Engineer: The target is a DUF6362 family protein from Marivita sp.: MGGDWTRAMVADRLDLAADVMRSLPPVGPQGYVSAWPEYLSSFADQVEQEPRMKKPLPSPRMITQADEAMLWLRWLDKDIGEILWARANRKPWKRITWRHGISRATAHRRYEYGLAVIVWRLNGRPVPRKRSMEFVIGQTV

The starting nanobody, numbered sequentially rather than by an antibody scheme, is: QVQLQESGGGLVQPGGSLRLSCAASGTRVQFSPMGWYRQAPGKERELVASIDLFGDTEYAESVEGRFTISRDNVKNTLYLQMNSLKPEDTAMYYCRDELMESWGQGTQVTVSS

Analyst: Every structure and outcome here comes from computational prediction, not from measurement.

Engineer: The first round is p.Phe54Asp. Binder Phe54, in CDR2, rests against target Leu73, Arg74 and Lys78. Does the mutation favour or disfavour binding?

Analyst: It is predicted to disfavour binding. The variant has no reliable placement on the target, probably because a small carboxylate cannot replace a ring lying on leucine and the hydrocarbon stems of basic residues.

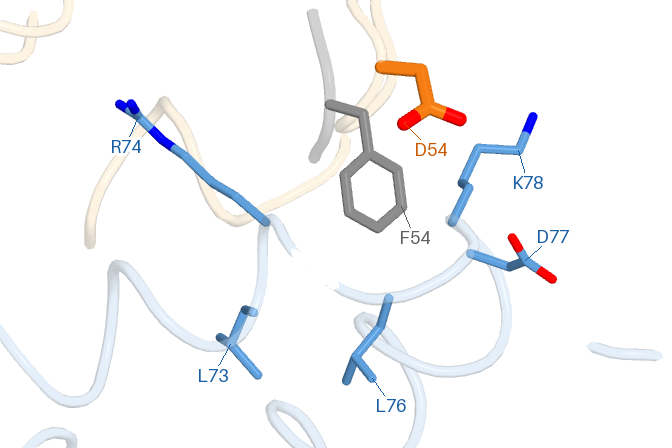
The p.Phe54Asp site, with the old side chain gray, the new one orange, and target residues including Leu73, Arg74 and Lys78 blue. Dashes in these pictures mark polar contacts in a single prediction; only those that persist from model to model count as bonds in the text.

Engineer: Binder Glu98, in CDR3, makes a backbone hydrogen bond to target Arg99. Is p.Glu98Asn likely to gain or lose affinity?

Analyst: Likely neither; predicted affinity holds. Asn98 keeps that bond, which presumably depends little on the side chain. The starting design remains the current lead.

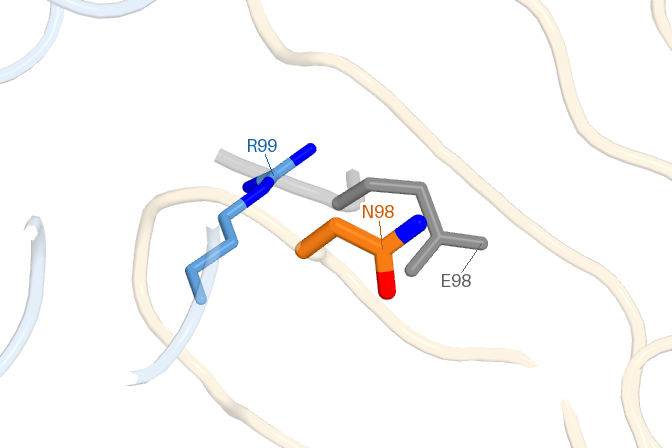
The p.Glu98Asn site beside target Arg99.

Engineer: Binder Leu99, in CDR3, contacts target Ala86 and Asn89, and its backbone hydrogen-bonds to Lys91. What does p.Leu99Ser do?

Analyst: It weakens predicted binding, leaving the docking uncertain. Serine is probably too small and polar to fill leucine's place.

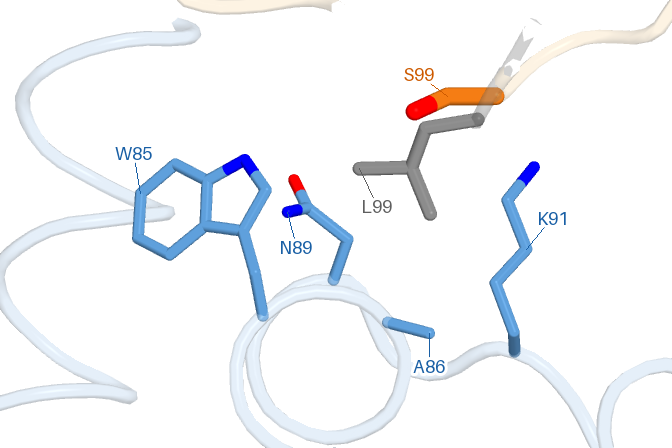
The p.Leu99Ser site with target Trp85, Ala86, Asn89 and Lys91.

Engineer: Binder Leu53, in CDR2, only grazes target Leu73 and Glu82. Does p.Leu53Asn favour binding or disfavour it?

Analyst: Disfavours it, in the prediction. No dependable complex emerges. Such light contacts hardly explain that, though a polar amide may be costly beside a nonpolar patch.

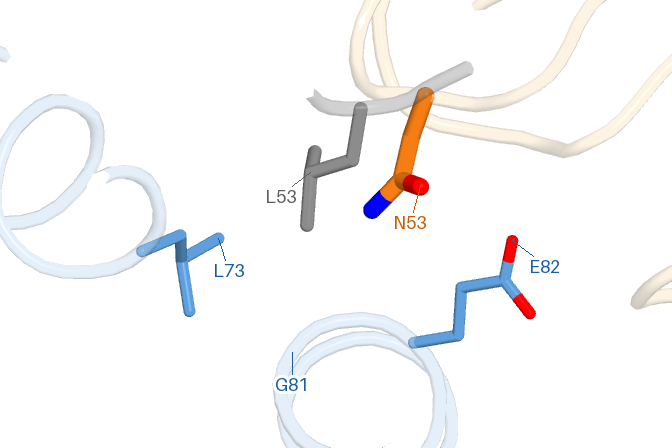
The p.Leu53Asn site with target Leu73, Gly81 and Glu82.

Engineer: Binder Gly26, in CDR1, brushes target Arg22, while binder Phe54 covers target Leu73, Arg74 and Lys78. Would binding be better or worse after p.Gly26Arg + p.Phe54Ile?

Analyst: Worse, as modelled, with no settled position. Losing the flat ring could hurt, as could bringing two arginines together, but this round cannot separate them.

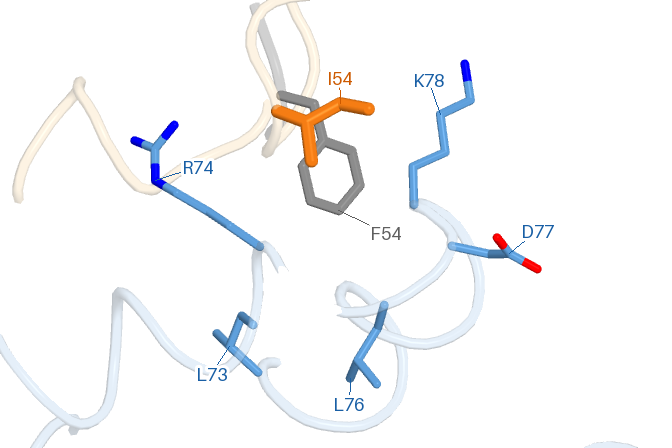
The p.Phe54Ile site with target Leu73, Arg74 and Lys78.

Engineer: In CDR1, binder Thr27 has no consistent target contact, and binder Arg28 skims target Met21 and Leu24. Comment on p.Thr27Ile + p.Arg28Lys.

Analyst: The pair is predicted to favour binding, and both mutations enter the current lead. Ile27 still finds no regular partner, while Lys28 lies against target Leu24 and hydrogen-bonds to its backbone. That suggests lysine suits this loop, although neither mutation is isolated.

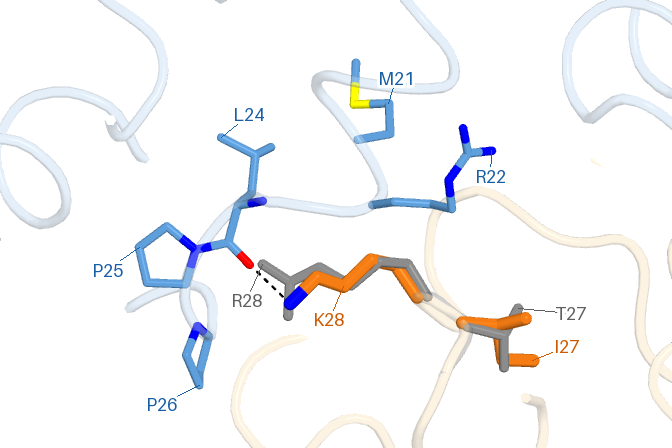
The p.Thr27Ile + p.Arg28Lys sites near target Met21, Arg22 and Leu24, with the old binder laid onto the new pose.

Engineer: Binder Met100, in CDR3, makes no persistent contact. Is p.Met100Trp likely to gain or lose affinity?

Analyst: It is predicted to gain a great deal, and joins the current lead. Trp100 presses against target Asn89 and Lys91 and makes a backbone hydrogen bond to Arg95. Binder Lys28 and Glu101 gain packing against target Arg22 and Arg99 respectively, while binder Val74 leaves target Gly28. The broad indole probably covers surface that flexible methionine cannot hold.

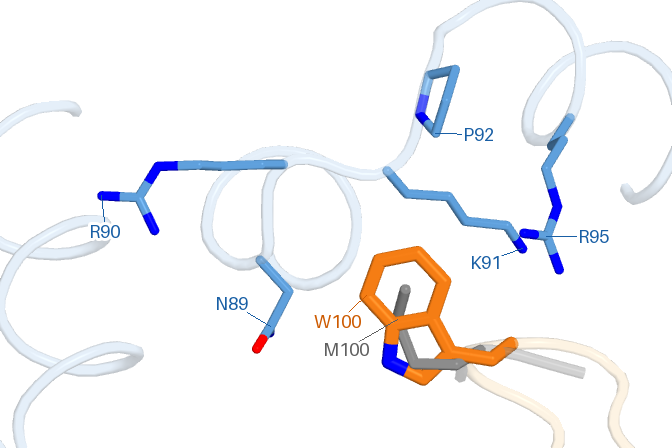
The p.Met100Trp site with target Asn89, Lys91, Pro92 and Arg95.

Engineer: What does p.Leu99Met do, given that binder Leu99 still sits against target Ala86 and Asn89?

Analyst: It weakens computed binding. Met99 keeps the backbone bond to target Lys91 and the Ala86 contact, but trades Asn89 for Trp85. Leucine's branched shape seems to matter beyond being hydrophobic.

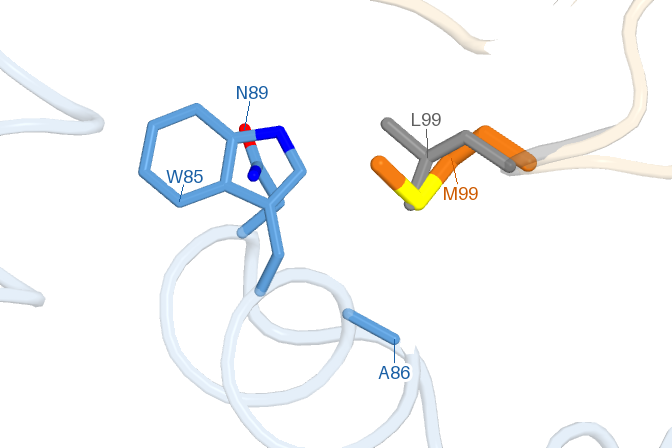
The p.Leu99Met site with target Trp85, Ala86 and Asn89.

Engineer: Binder Trp100 lies on target Asn89 and Lys91, with its backbone bonded to Arg95. Does p.Trp100Gly favour binding or disfavour it?

Analyst: Strongly disfavours it, by prediction, and the binder's placement becomes unclear. Glycine removes all side-chain packing there and probably loosens CDR3.

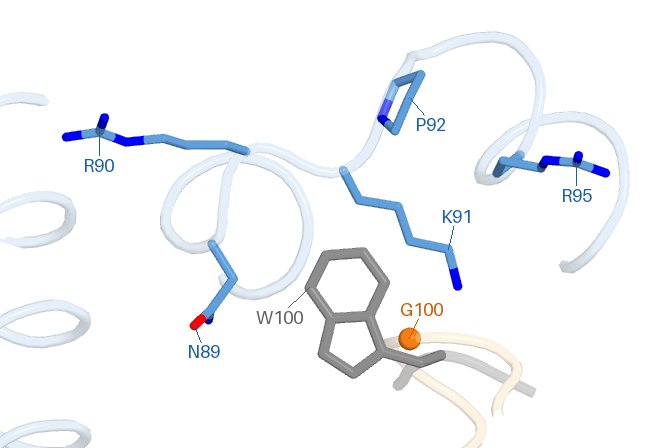
The p.Trp100Gly site with target Asn89, Lys91 and Arg95.

Engineer: Would binding be better or worse after p.Leu99Tyr, replacing the binder leucine that meets target Ala86 and Asn89?

Analyst: Much worse, as modelled, with no convincing complex. Tyrosine is likely too long and rigid for that space.

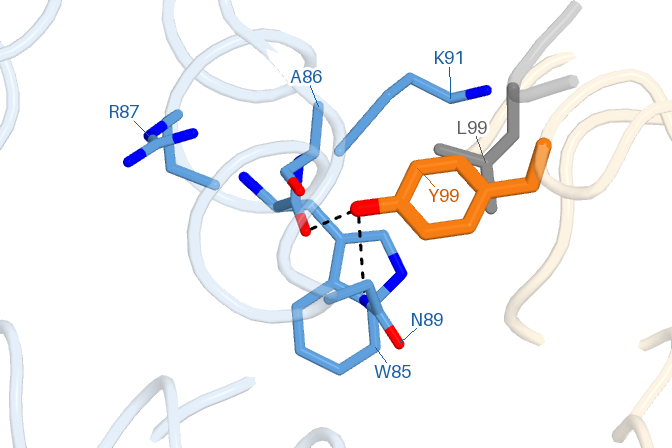
The p.Leu99Tyr site with target Trp85, Ala86, Asn89 and Lys91.

Engineer: In the current lead, binder Leu53 leans on target Trp85. Comment on p.Leu53Tyr.

Analyst: It is expected to disfavour binding. Tyr53 reaches target Met70 and Leu73 as well as Trp85, while binder Phe31 loses its contact with target Met70. Crowding is possible, but the contacts alone do not explain the decline.

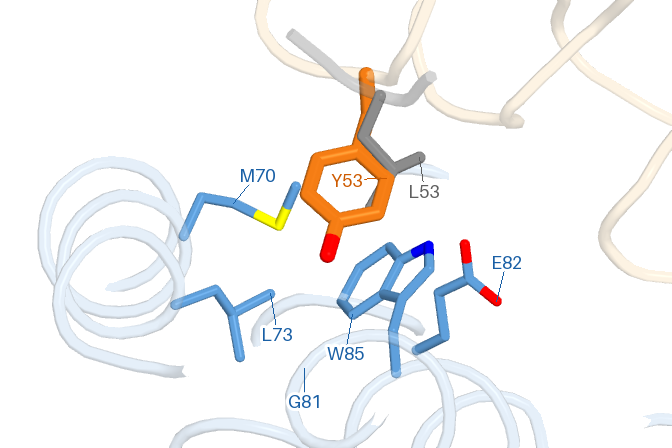
The p.Leu53Tyr site with target Met70, Leu73 and Trp85.

Engineer: In CDR2, binder Phe54 now covers target Leu73 and Arg74, and binder Asp56 just reaches that arginine. Is p.Phe54Asp + p.Asp56Gly likely to gain or lose affinity?

Analyst: It is predicted to lose heavily, without a trustworthy docking. The earlier p.Phe54Asp result makes the missing ring a plausible cause, but glycine's share is unknown.

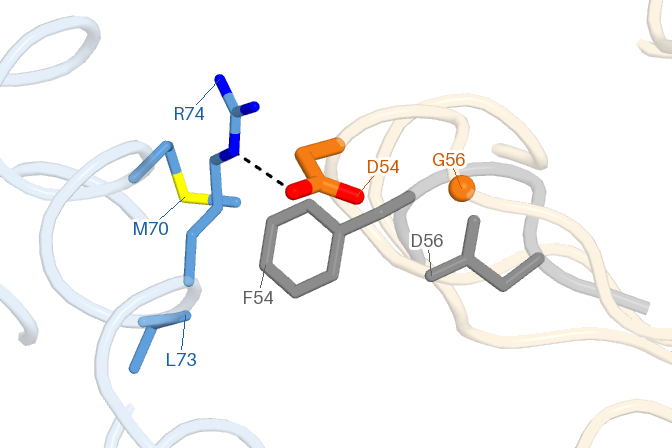
The p.Phe54Asp + p.Asp56Gly sites with target Met70, Leu73 and Arg74.

Engineer: What does p.Phe54Gln + p.Trp100Ser do? The first binder ring contacts target Leu73 and Arg74, the second Asn89 and Lys91.

Analyst: It greatly weakens predicted binding, and no clear arrangement remains. Smaller polar groups probably strip packing from both patches, though their separate costs are unresolved.

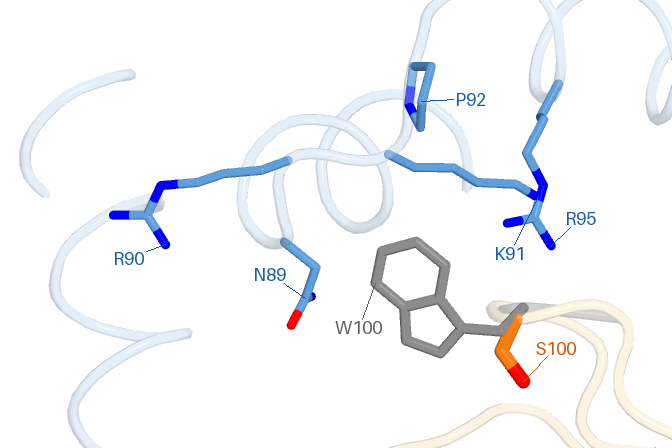
The p.Trp100Ser site near target Asn89, Lys91 and Arg95, with the variant laid onto the earlier design's pose.

Engineer: Binder Leu53 touches target Trp85, and binder Glu98 now has both a salt bridge and a backbone bond to target Arg99. Does p.Leu53Tyr + p.Glu98Tyr favour binding or disfavour it?

Analyst: Strongly disfavours it, as computed, leaving the pose in doubt. The drop exceeds that of p.Leu53Tyr alone, so Tyr98 probably adds harm in this pairing, through bulk or the lost charge.

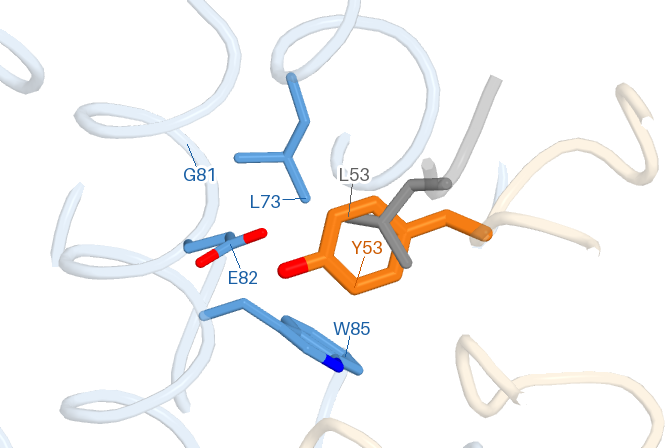
The p.Leu53Tyr site with target Leu73, Glu82 and Trp85.

Engineer: Binder Lys28 runs along target Met21, Arg22 and Leu24, hydrogen-bonding to the Leu24 backbone. Would binding be better or worse after p.Lys28Ile?

Analyst: Worse, the prediction says. Ile28 makes only glancing contact with target Met21 and Pro26. It lacks lysine's reach and hydrogen-bonding tip, which likely accounts for the loss.

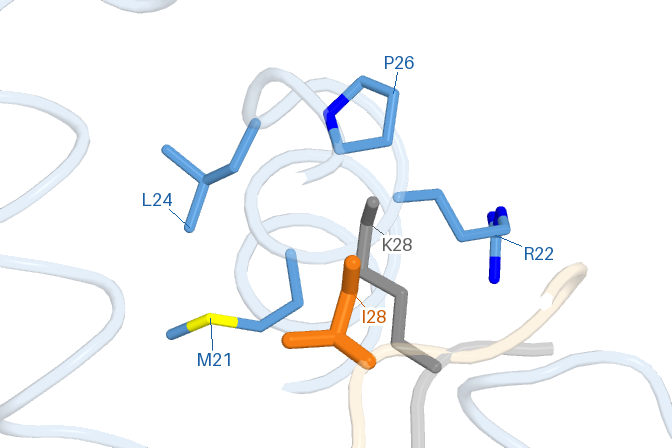
The p.Lys28Ile site with target Met21, Arg22, Leu24 and Pro26.

Engineer: Binder Phe31, in CDR1, contacts target Met21, Leu24 and Met70, with a backbone hydrogen bond to Trp85. Comment on p.Phe31Met.

Analyst: It is predicted to favour binding and enters the current lead. Met31 keeps that bond and nestles against target Ala18, Met21 and Arg22. Binder Lys28 also gains hydrogen bonds to the backbones of target Met21 and Arg22. A slimmer, flexible side chain may let CDR1 settle better against this helix.

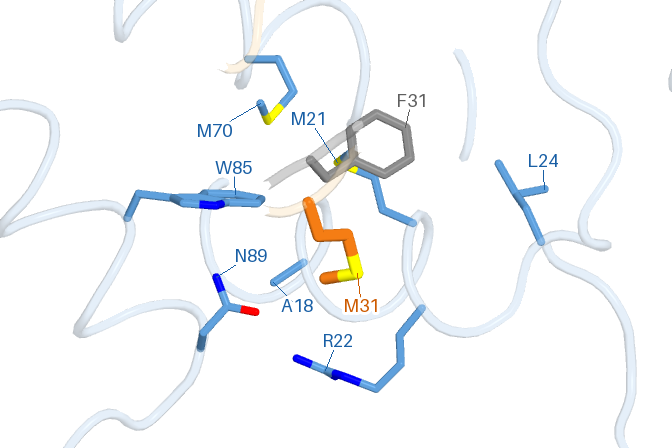
The p.Phe31Met site with target Ala18, Met21, Arg22, Met70 and Trp85.

Engineer: Binder Phe54 now rests on target Met70, Leu73 and Arg74, and binder Leu99 on target Ala86 and Asn89. Is p.Phe54Ala + p.Leu99Ile likely to gain or lose affinity?

Analyst: A large loss is predicted, with no credible placement. Alanine removes the ring, and isoleucine branches closer to the backbone than leucine; either or both could spoil the fit.

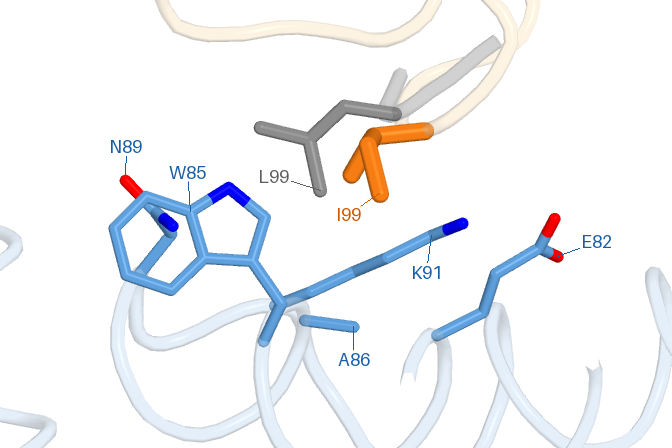
The p.Leu99Ile site near target Trp85, Ala86 and Asn89, with the variant laid onto the earlier design's pose.

Engineer: Which design comes out best overall?

Analyst: The one carrying p.Thr27Ile + p.Arg28Lys + p.Phe31Met + p.Met100Trp, with a confidently modelled interface and far better predicted binding than the start: QVQLQESGGGLVQPGGSLRLSCAASGIKVQMSPMGWYRQAPGKERELVASIDLFGDTEYAESVEGRFTISRDNVKNTLYLQMNSLKPEDTAMYYCRDELWESWGQGTQVTVSS

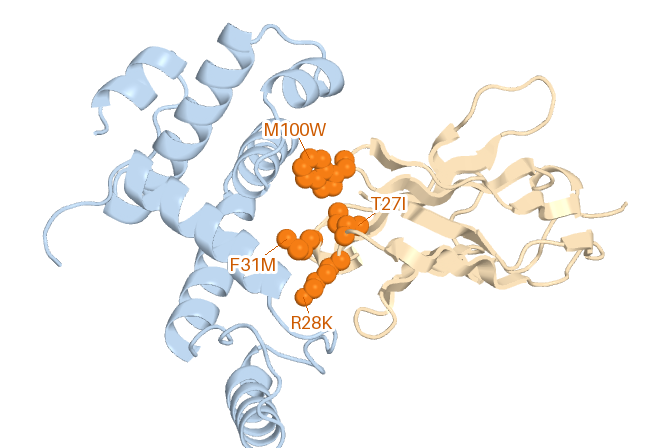
The whole final complex, with the target pale blue, the binder pale orange and side chains that differ from the start as orange spheres.

Engineer: What does this target want from a binder?

Analyst: The predictions favour well-fitted packing from all three loops. In CDR1, that means lysine at 28, donating hydrogen bonds to the target backbone at Met21, Arg22 and Leu24, and methionine at 31 against the adjoining helix. In CDR2, they favour leucine at 53 against target Met70 and Trp85, and phenylalanine at 54 over Met70, Leu73 and Arg74.

In CDR3, they favour leucine at 99 against target Ala86 and Asn89, and tryptophan at 100, the source of the largest gain, against Lys91. Acidic residues complement this basic surface: binder Asp56 pairs with target Arg74, binder Glu98 with target Arg99, and binder Glu101 with target Lys91, Arg95 and Arg99. Their individual worth is less certain, since asparagine at 98 is tolerated in the starting design.

The predictions argue against removing the binder's rings at 54 or 100, putting isoleucine at 28, or swapping either leucine for a small polar residue or a bulky tyrosine. At 99, even methionine falls short.